# Editing a minibinder against a Mesorhizobium PDZ domain-containing protein

The target is a PDZ domain-containing protein from unclassified Mesorhizobium.

Target sequence: MELMVQLAEANTVSMRLIKGEGLLAGVVLTDISPDSAAYGRTDGAEIASVDPESNAAAAGLSAGDFIVSVDQHPVHSATQVAQSARRSDRLLLLGIFHGGGMQYVVVR

Starting binder: SRVLEILEELEERGFIGGELSEEEEKHPLEVARERGKILYNALKNYLKEEEDRELLREFYERVNEVRSFEEYRRELREFRRRIRERRRAQ

Here is the predicted structure of the unmutated complex.
């Protein structure tokens, strides 16, 4: 991601793209942008993309969703989401902010 | 079955059942509705049969009207029983 590294160095706001692993395979996460409607309303991570063939897509995760908790523990960054998700190999209970409301999604 | 495995894991991890903590005892109906919401959202994308989806919708509607956490527990037990029965009949 040389372009992203170059932009991060020139920008006062850093964006990180974190690839999910395990149960989040196929999900790309990023920190919530200061320009996002969710900024300041919640902490957590934005889903930047979801592989349509992944278990995450089948479970109902979509780009633009915000992950605000993993297994009912609040998360505050894309790195924390990815780290918290690695603790479970059977299923994840994700707290999702979607369309102005809180929802849950189980990925297994 | 995949649905039964999800139910067992949610219960084992305390996401839908279990006892109320001291703090949760201060607002038990709020907790009941939150746990019902977890179960509803967890299963809605894994149920393939319309009859199972209807059972889930009925569960969620009844949970939003419970007047105690014990009523929530009874609704949860009944939902689990009915889903298990449908799996055995198949």
């Amino acid at each position: 991601m040389e372009l992203m590294v170059q932009l991060a160095e020139a920008n006062t706001v850093s964006m990180r793209l974190i690839k999910g692993e395990g149960l989040l395979a196929g999900v790309v996460l990023t920190d919530i942008s200061p320009d996002s409607a969710a900024y300041g309303r919640t902490d957590g991570a934005e889903i930047a993309s979801v592989d349509p063939e992944s278990n995450a897509a089948a479970a109902g995760l979509s780009a633009g969703d915000f992950i605000v908790s993993v297994d009912q523990h609040p998360v505050h960054s894309a790195t924390q989401v990815a780290q918290s998700a690695r603790r479970s190999d059977r299923l994840l209970l994700l707290g999702i902010f979607h369309g102005g409301g809180m929802q849950y999604v189980v990925v297994r | 079955s995949r649905v039964l495995e999800i139910l067992e894991e949610l219960e084992e991890r305390g996401f839908i059942g279990g006892e109320l903590s001291e703090e949760e005892e201060k607002h038990p109906l709020e907790v009941a509705r939150e746990r019902g919401k977890i179960l509803y959202n967890a299963l809605k994308n894994y149920l393939k049969e319309e009859e199972d989806r209807e059972l889930l919708r009925e569960f969620y509607e009844r949970v939003n009207e419970v007047r105690s956490f014990e009523e929530y527990r009874r609704e949860l037990r009944e939902f689990r029983r009915r889903i298990r029965e449908r799996r055995r009949a198949q």

All structures and outcomes here are computed predictions, untested by experiment.

## F15M

Problem: Briefly, what does F15M do to predicted binding?

Solution: It impairs it greatly, so the starting design remains the baseline. In a binder loop, both Phe15 and Met15 lie against the target's Asp71, Gln72 and Leu93. The binder's Glu5 and Arg13 even gain contact, so the contacts do not explain the loss.

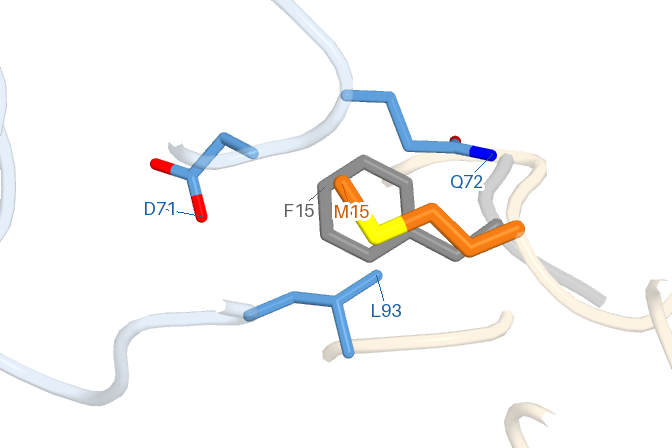
F15M beside target Asp71, Gln72 and Leu93, with the old side chain gray, the new one orange and target residues blue. In every panel, a dashed line is a polar contact in that particular model; the discussion ignores those that don't recur across predictions.

## I38L

Problem: After I38L, does predicted binding go down?

Solution: Yes, it goes down, and the baseline keeps Ile38. Either side chain reaches from helix 3 to the target's Leu93 and Tyr104, but with leucine the binder's Glu34 and Asn41 lose their contacts with Tyr104. Moving the side chain's branch point may disturb the fit around that ring.

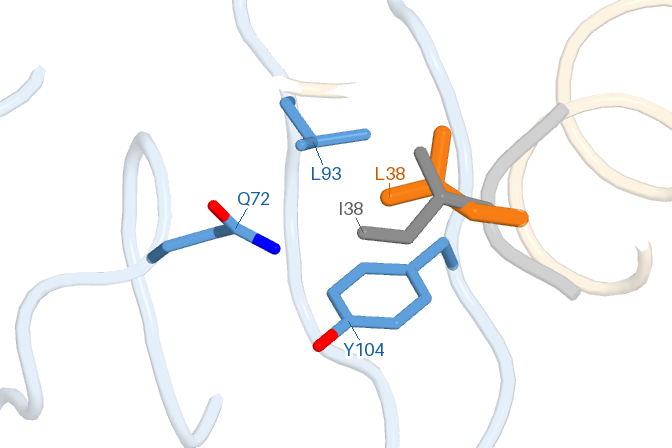
I38L with target Gln72, Leu93 and Tyr104.

## R2E

Problem: Say R2E goes into the binder. Gain, loss or no real change in predicted binding?

Solution: Gain, and this variant becomes the baseline. In helix 1, the binder's Arg2 puts a positive charge against the target's Arg108. Glu2 keeps the contact and forms a salt bridge, probably turning repulsion into attraction.

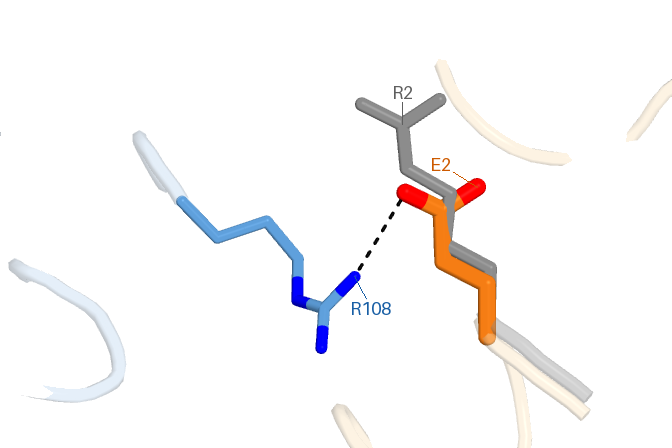
R2E with target Arg108.

## E25L

Problem: Does E25L weaken or strengthen the modelled association?

Solution: It does neither, and the baseline stands. Neither glutamate nor leucine at this helix 2 position makes lasting contact with the target, which may be why the charge is dispensable.

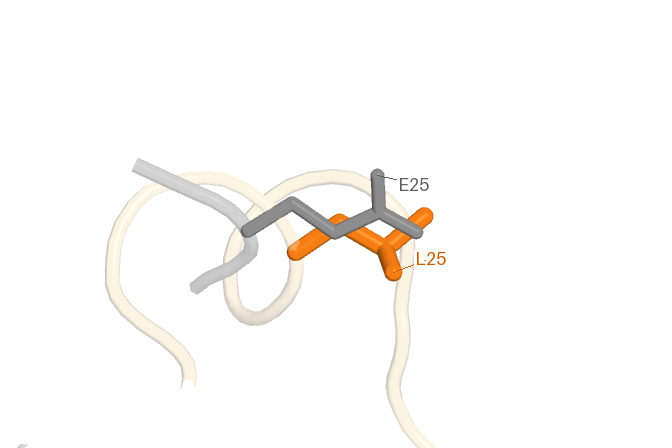
E25L, with no target residue near enough to draw.

## E2P

Problem: Could E2P give the binder a tighter hold?

Solution: No, the predicted hold stays similar, and Glu2 is retained. The binder's Pro2 only grazes the target's Arg108 and forms no salt bridge. This suggests that R2E helps mostly by removing a positive charge.

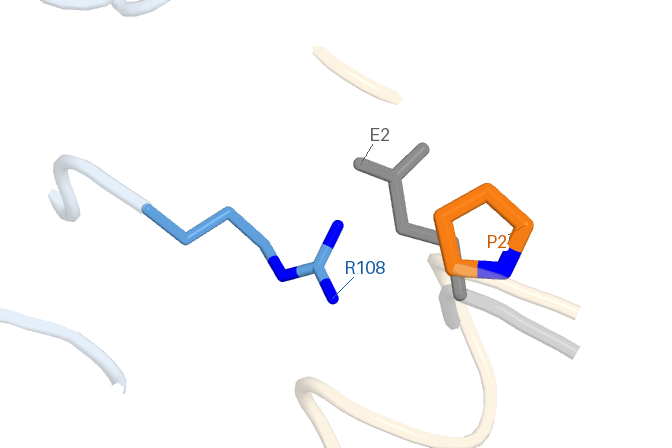
E2P with target Arg108.

## L10K

Problem: In short, how does L10K affect predicted binding?

Solution: It impairs it severely, and the edit is dropped. The binder's Leu10, in helix 1, only brushes the target's Leu91 and Val106. The lysine variant cannot be placed reliably, so its contacts are unknown. One plausible cause is the cost of burying a charge among hydrophobic side chains.

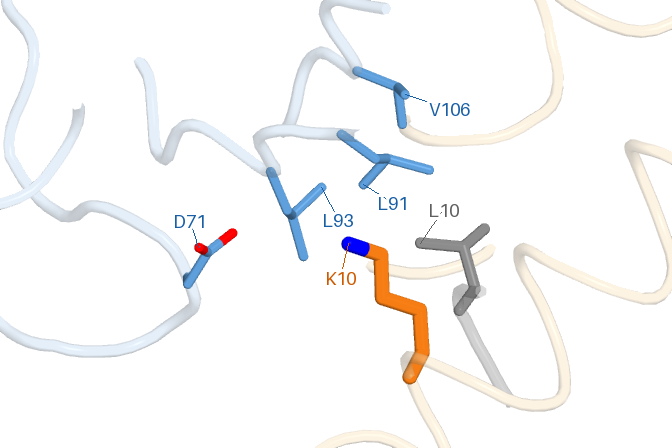
L10K with target Asp71, Leu91, Leu93 and Val106.

## F15D

Problem: Does modelled binding fall after F15D?

Solution: No, it stays level, and the baseline keeps Phe15. Asp15 still touches the target's Leu93 and hydrogen-bonds to its Gln72, but leaves its Asp71. The binder's Arg13 settles against that aspartate and loses its bond to the target's Ser88. The new hydrogen bond may offset the missing ring in a way methionine cannot.

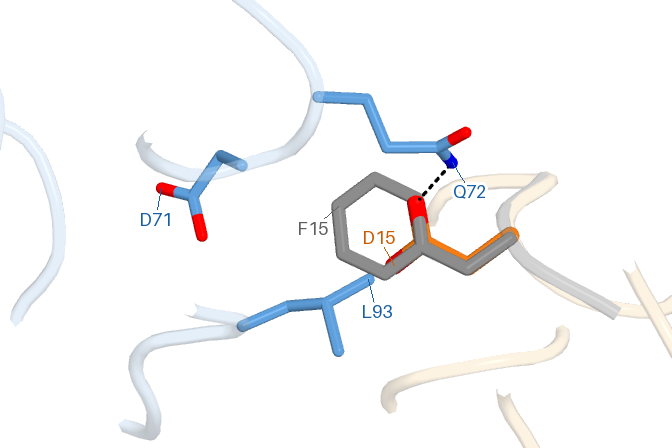
F15D with target Asp71, Gln72 and Leu93.

## R13K

Problem: Suppose the binder carries R13K. Gain, loss or no real change?

Solution: No real change in binding is predicted, so Arg13 stays in helix 1. Lysine preserves the salt bridge to the target's Asp71 while giving up hydrogen bonds to its Ser88 and Leu91 backbone. The charge pair seems to matter more than those bonds.

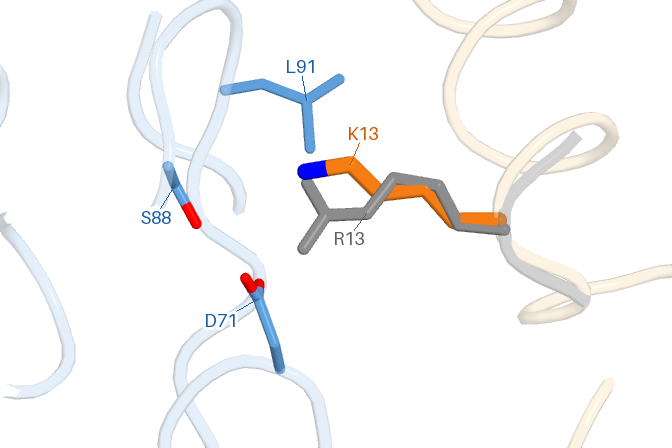
R13K with target Asp71, Ser88 and Leu91.

## I38V

Problem: Is I38V expected to weaken or strengthen the association?

Solution: Neither, and the baseline is unchanged. The binder's Val38 still meets the target's Leu93 and Tyr104. Valine and isoleucine both branch at the beta carbon, unlike leucine, so shape may count for more than size here.

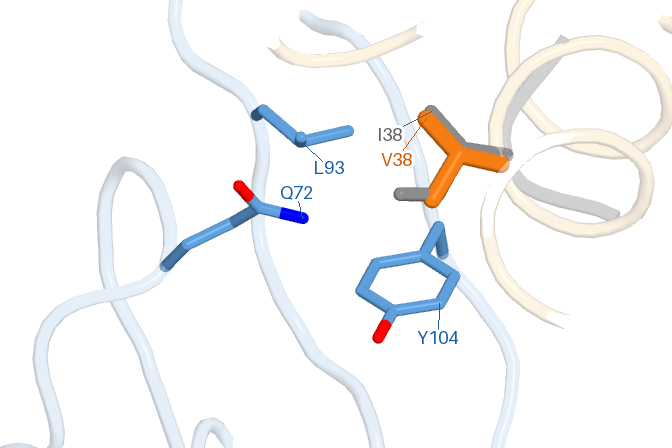
I38V with target Gln72, Leu93 and Tyr104.

## V63I

Problem: Could V63I tighten the binder's grip?

Solution: No, the computed grip is similar, and the binder keeps Val63. Neither side chain at this helix 4 position consistently touches the target, so the extra carbon presumably adds nothing to the interface.

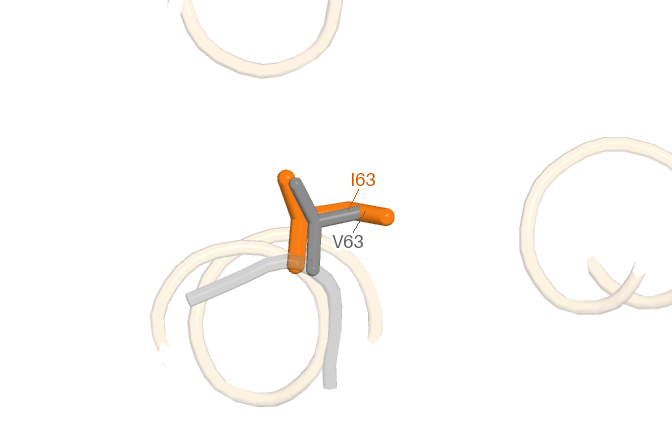
V63I, with no target residue within drawing range.

## N45H

Problem: Briefly, what does N45H mean for predicted binding?

Solution: No real effect, and the edit is set aside. The binder's loop residue Asn45 hydrogen-bonds to the backbone of the target's Ala59, whereas His45 rests against its Ala59 and Gly60. The exchange appears roughly even.

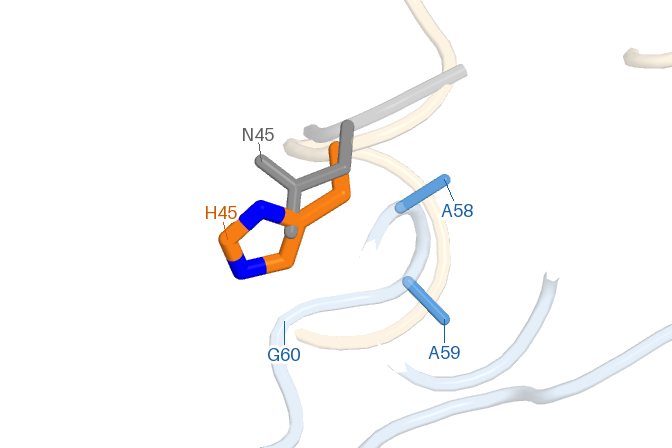
N45H with target Ala58, Ala59 and Gly60.

## E34R

Problem: After E34R, is binding expected to drop?

Solution: No, it stays level, and Glu34 remains in helix 3. Glutamate touches and hydrogen-bonds to the target's Tyr104, while arginine bonds to the target's Gln72 instead. Finding another polar partner may be what makes the charge reversal tolerable.

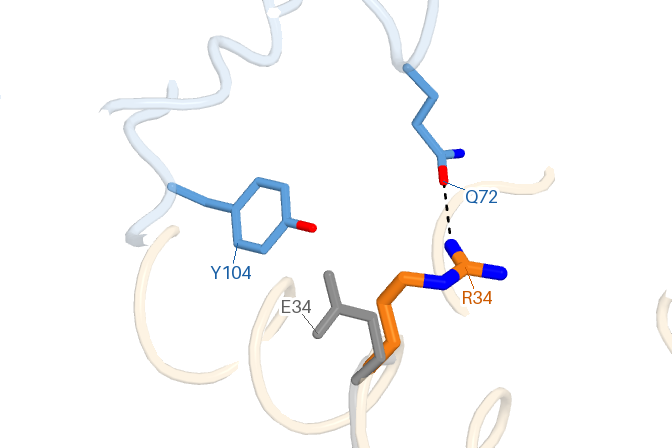
E34R with target Gln72 and Tyr104.

## Y46R

Problem: Say Y46R is introduced. Gain, loss or no real change in modelled binding?

Solution: Gain, and Y46R joins R2E in the baseline. In this binder loop, Arg46 keeps tyrosine's hydrogen bond to the backbone of the target's Val106 but loses its packing against Val106 and Arg108. The binder's Leu10 now sits against the target's Leu91, while the binder's Asn45 loses its bond to the target's Ala59. A small shift in seating may help, but the contacts give no clear explanation.

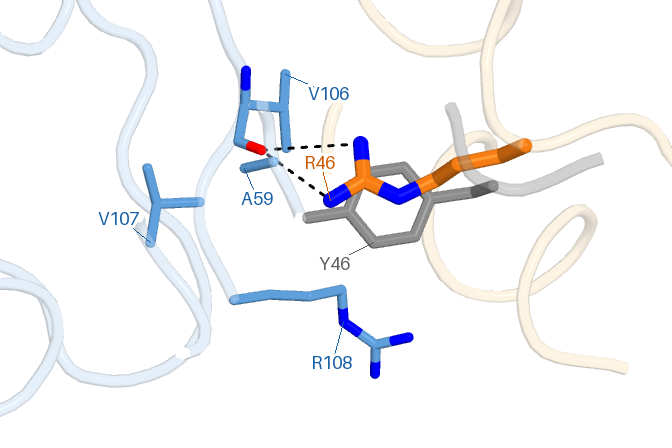
Y46R with target Ala59, Val106, Val107 and Arg108.

## R13A

Problem: Does R13A weaken or strengthen the predicted association?

Solution: It weakens it sharply, and the baseline keeps Arg13. Alanine loses the salt bridge to the target's Asp71 and the hydrogen bonds to its Ser88 and Leu91. New salt bridges from the binder's Glu9 and Glu12 to the target's Arg108 and Arg90, respectively, do not compensate. Since lysine is tolerated, a positive charge reaching Asp71 is probably the key feature.

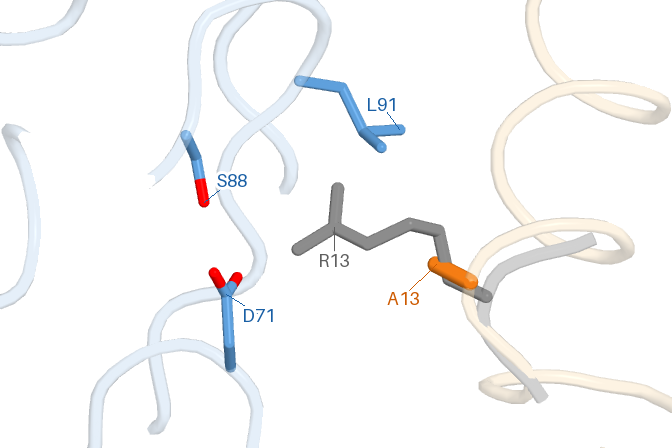
R13A with target Asp71, Ser88 and Leu91.

## F15Y

Problem: Could F15Y give a firmer hold on the target?

Solution: No, the modelled hold is much the same, so Phe15 stays. Tyr15 covers the same target residues, Asp71, Gln72 and Leu93, and the binder's Arg13 gains packing against the target's Leu91. The added hydroxyl seems to contribute little.

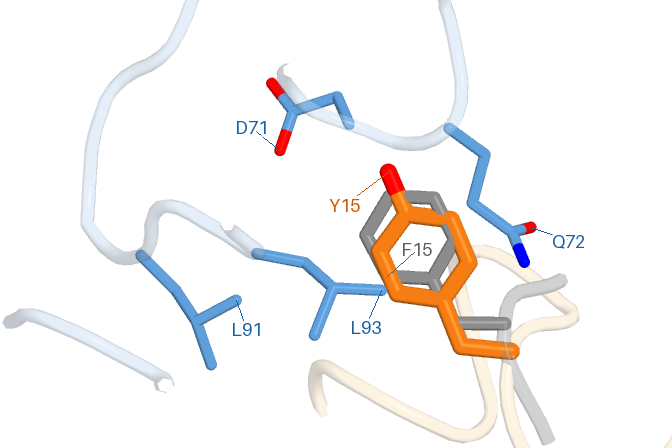
F15Y with target Asp71, Gln72, Leu91 and Leu93.

## N41D

Problem: In brief, what does N41D do to predicted binding?

Solution: It improves it, and the edit enters the baseline. In helix 3, the binder's Asn41 leans on the target's Tyr104. Asp41 keeps that contact, reaches the target's Gln103 and hydrogen-bonds to the Tyr104 backbone. A carboxylate is a good acceptor for a backbone NH, which may anchor the helix to this strand.

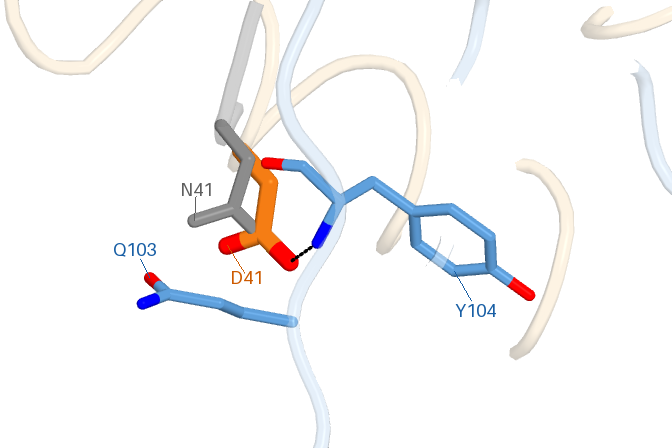
N41D with target Gln103 and Tyr104.

## What this target wants from a binder

The best design carries R2E, N41D and Y46R. It is predicted to bind far better than the start, with a confidently modelled interface.

Final binder: SEVLEILEELEERGFIGGELSEEEEKHPLEVARERGKILYDALKNRLKEEEDRELLREFYERVNEVRSFEEYRRELREFRRRIRERRRAQ

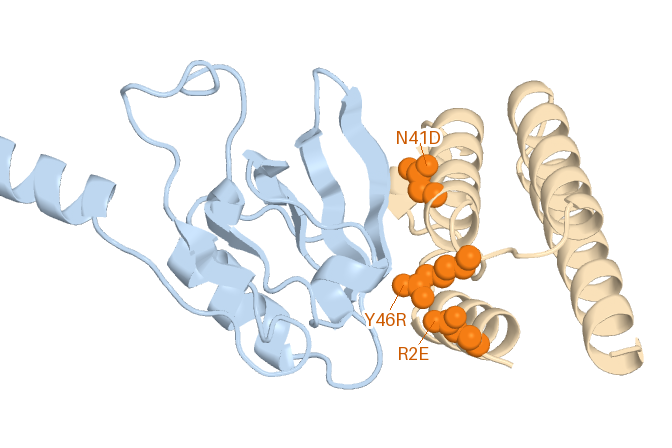
The final complex, with the target pale blue, the binder pale orange and the side chains from R2E, N41D and Y46R as orange spheres.

In helix 1, the predictions favor complementary charges. The binder's Glu2 and Glu5 pair with the target's Arg108, and Glu9 with the target's Arg90, although proline also serves at position 2. Binder position 13 calls for arginine or lysine to reach the target's Asp71. The binder's hydrophobic Ile6 and Leu10 cover the target's Leu91.

In helix 3, they favor beta-branched isoleucine or valine at position 38, against the target's Leu93 and Tyr104, and aspartate at 41, bonded to the target's backbone. The binder's Lys37 and loop residue Arg46 also bond to that backbone, with arginine preferred over tyrosine at 46. Binder position 15 accepts phenylalanine, tyrosine or aspartate, and positions 25, 34, 45 and 63 tolerate the edits tried.

The binder residues to avoid, by these predictions, are arginine at 2, leucine at 38 and especially lysine at 10, alanine at 13 and methionine at 15.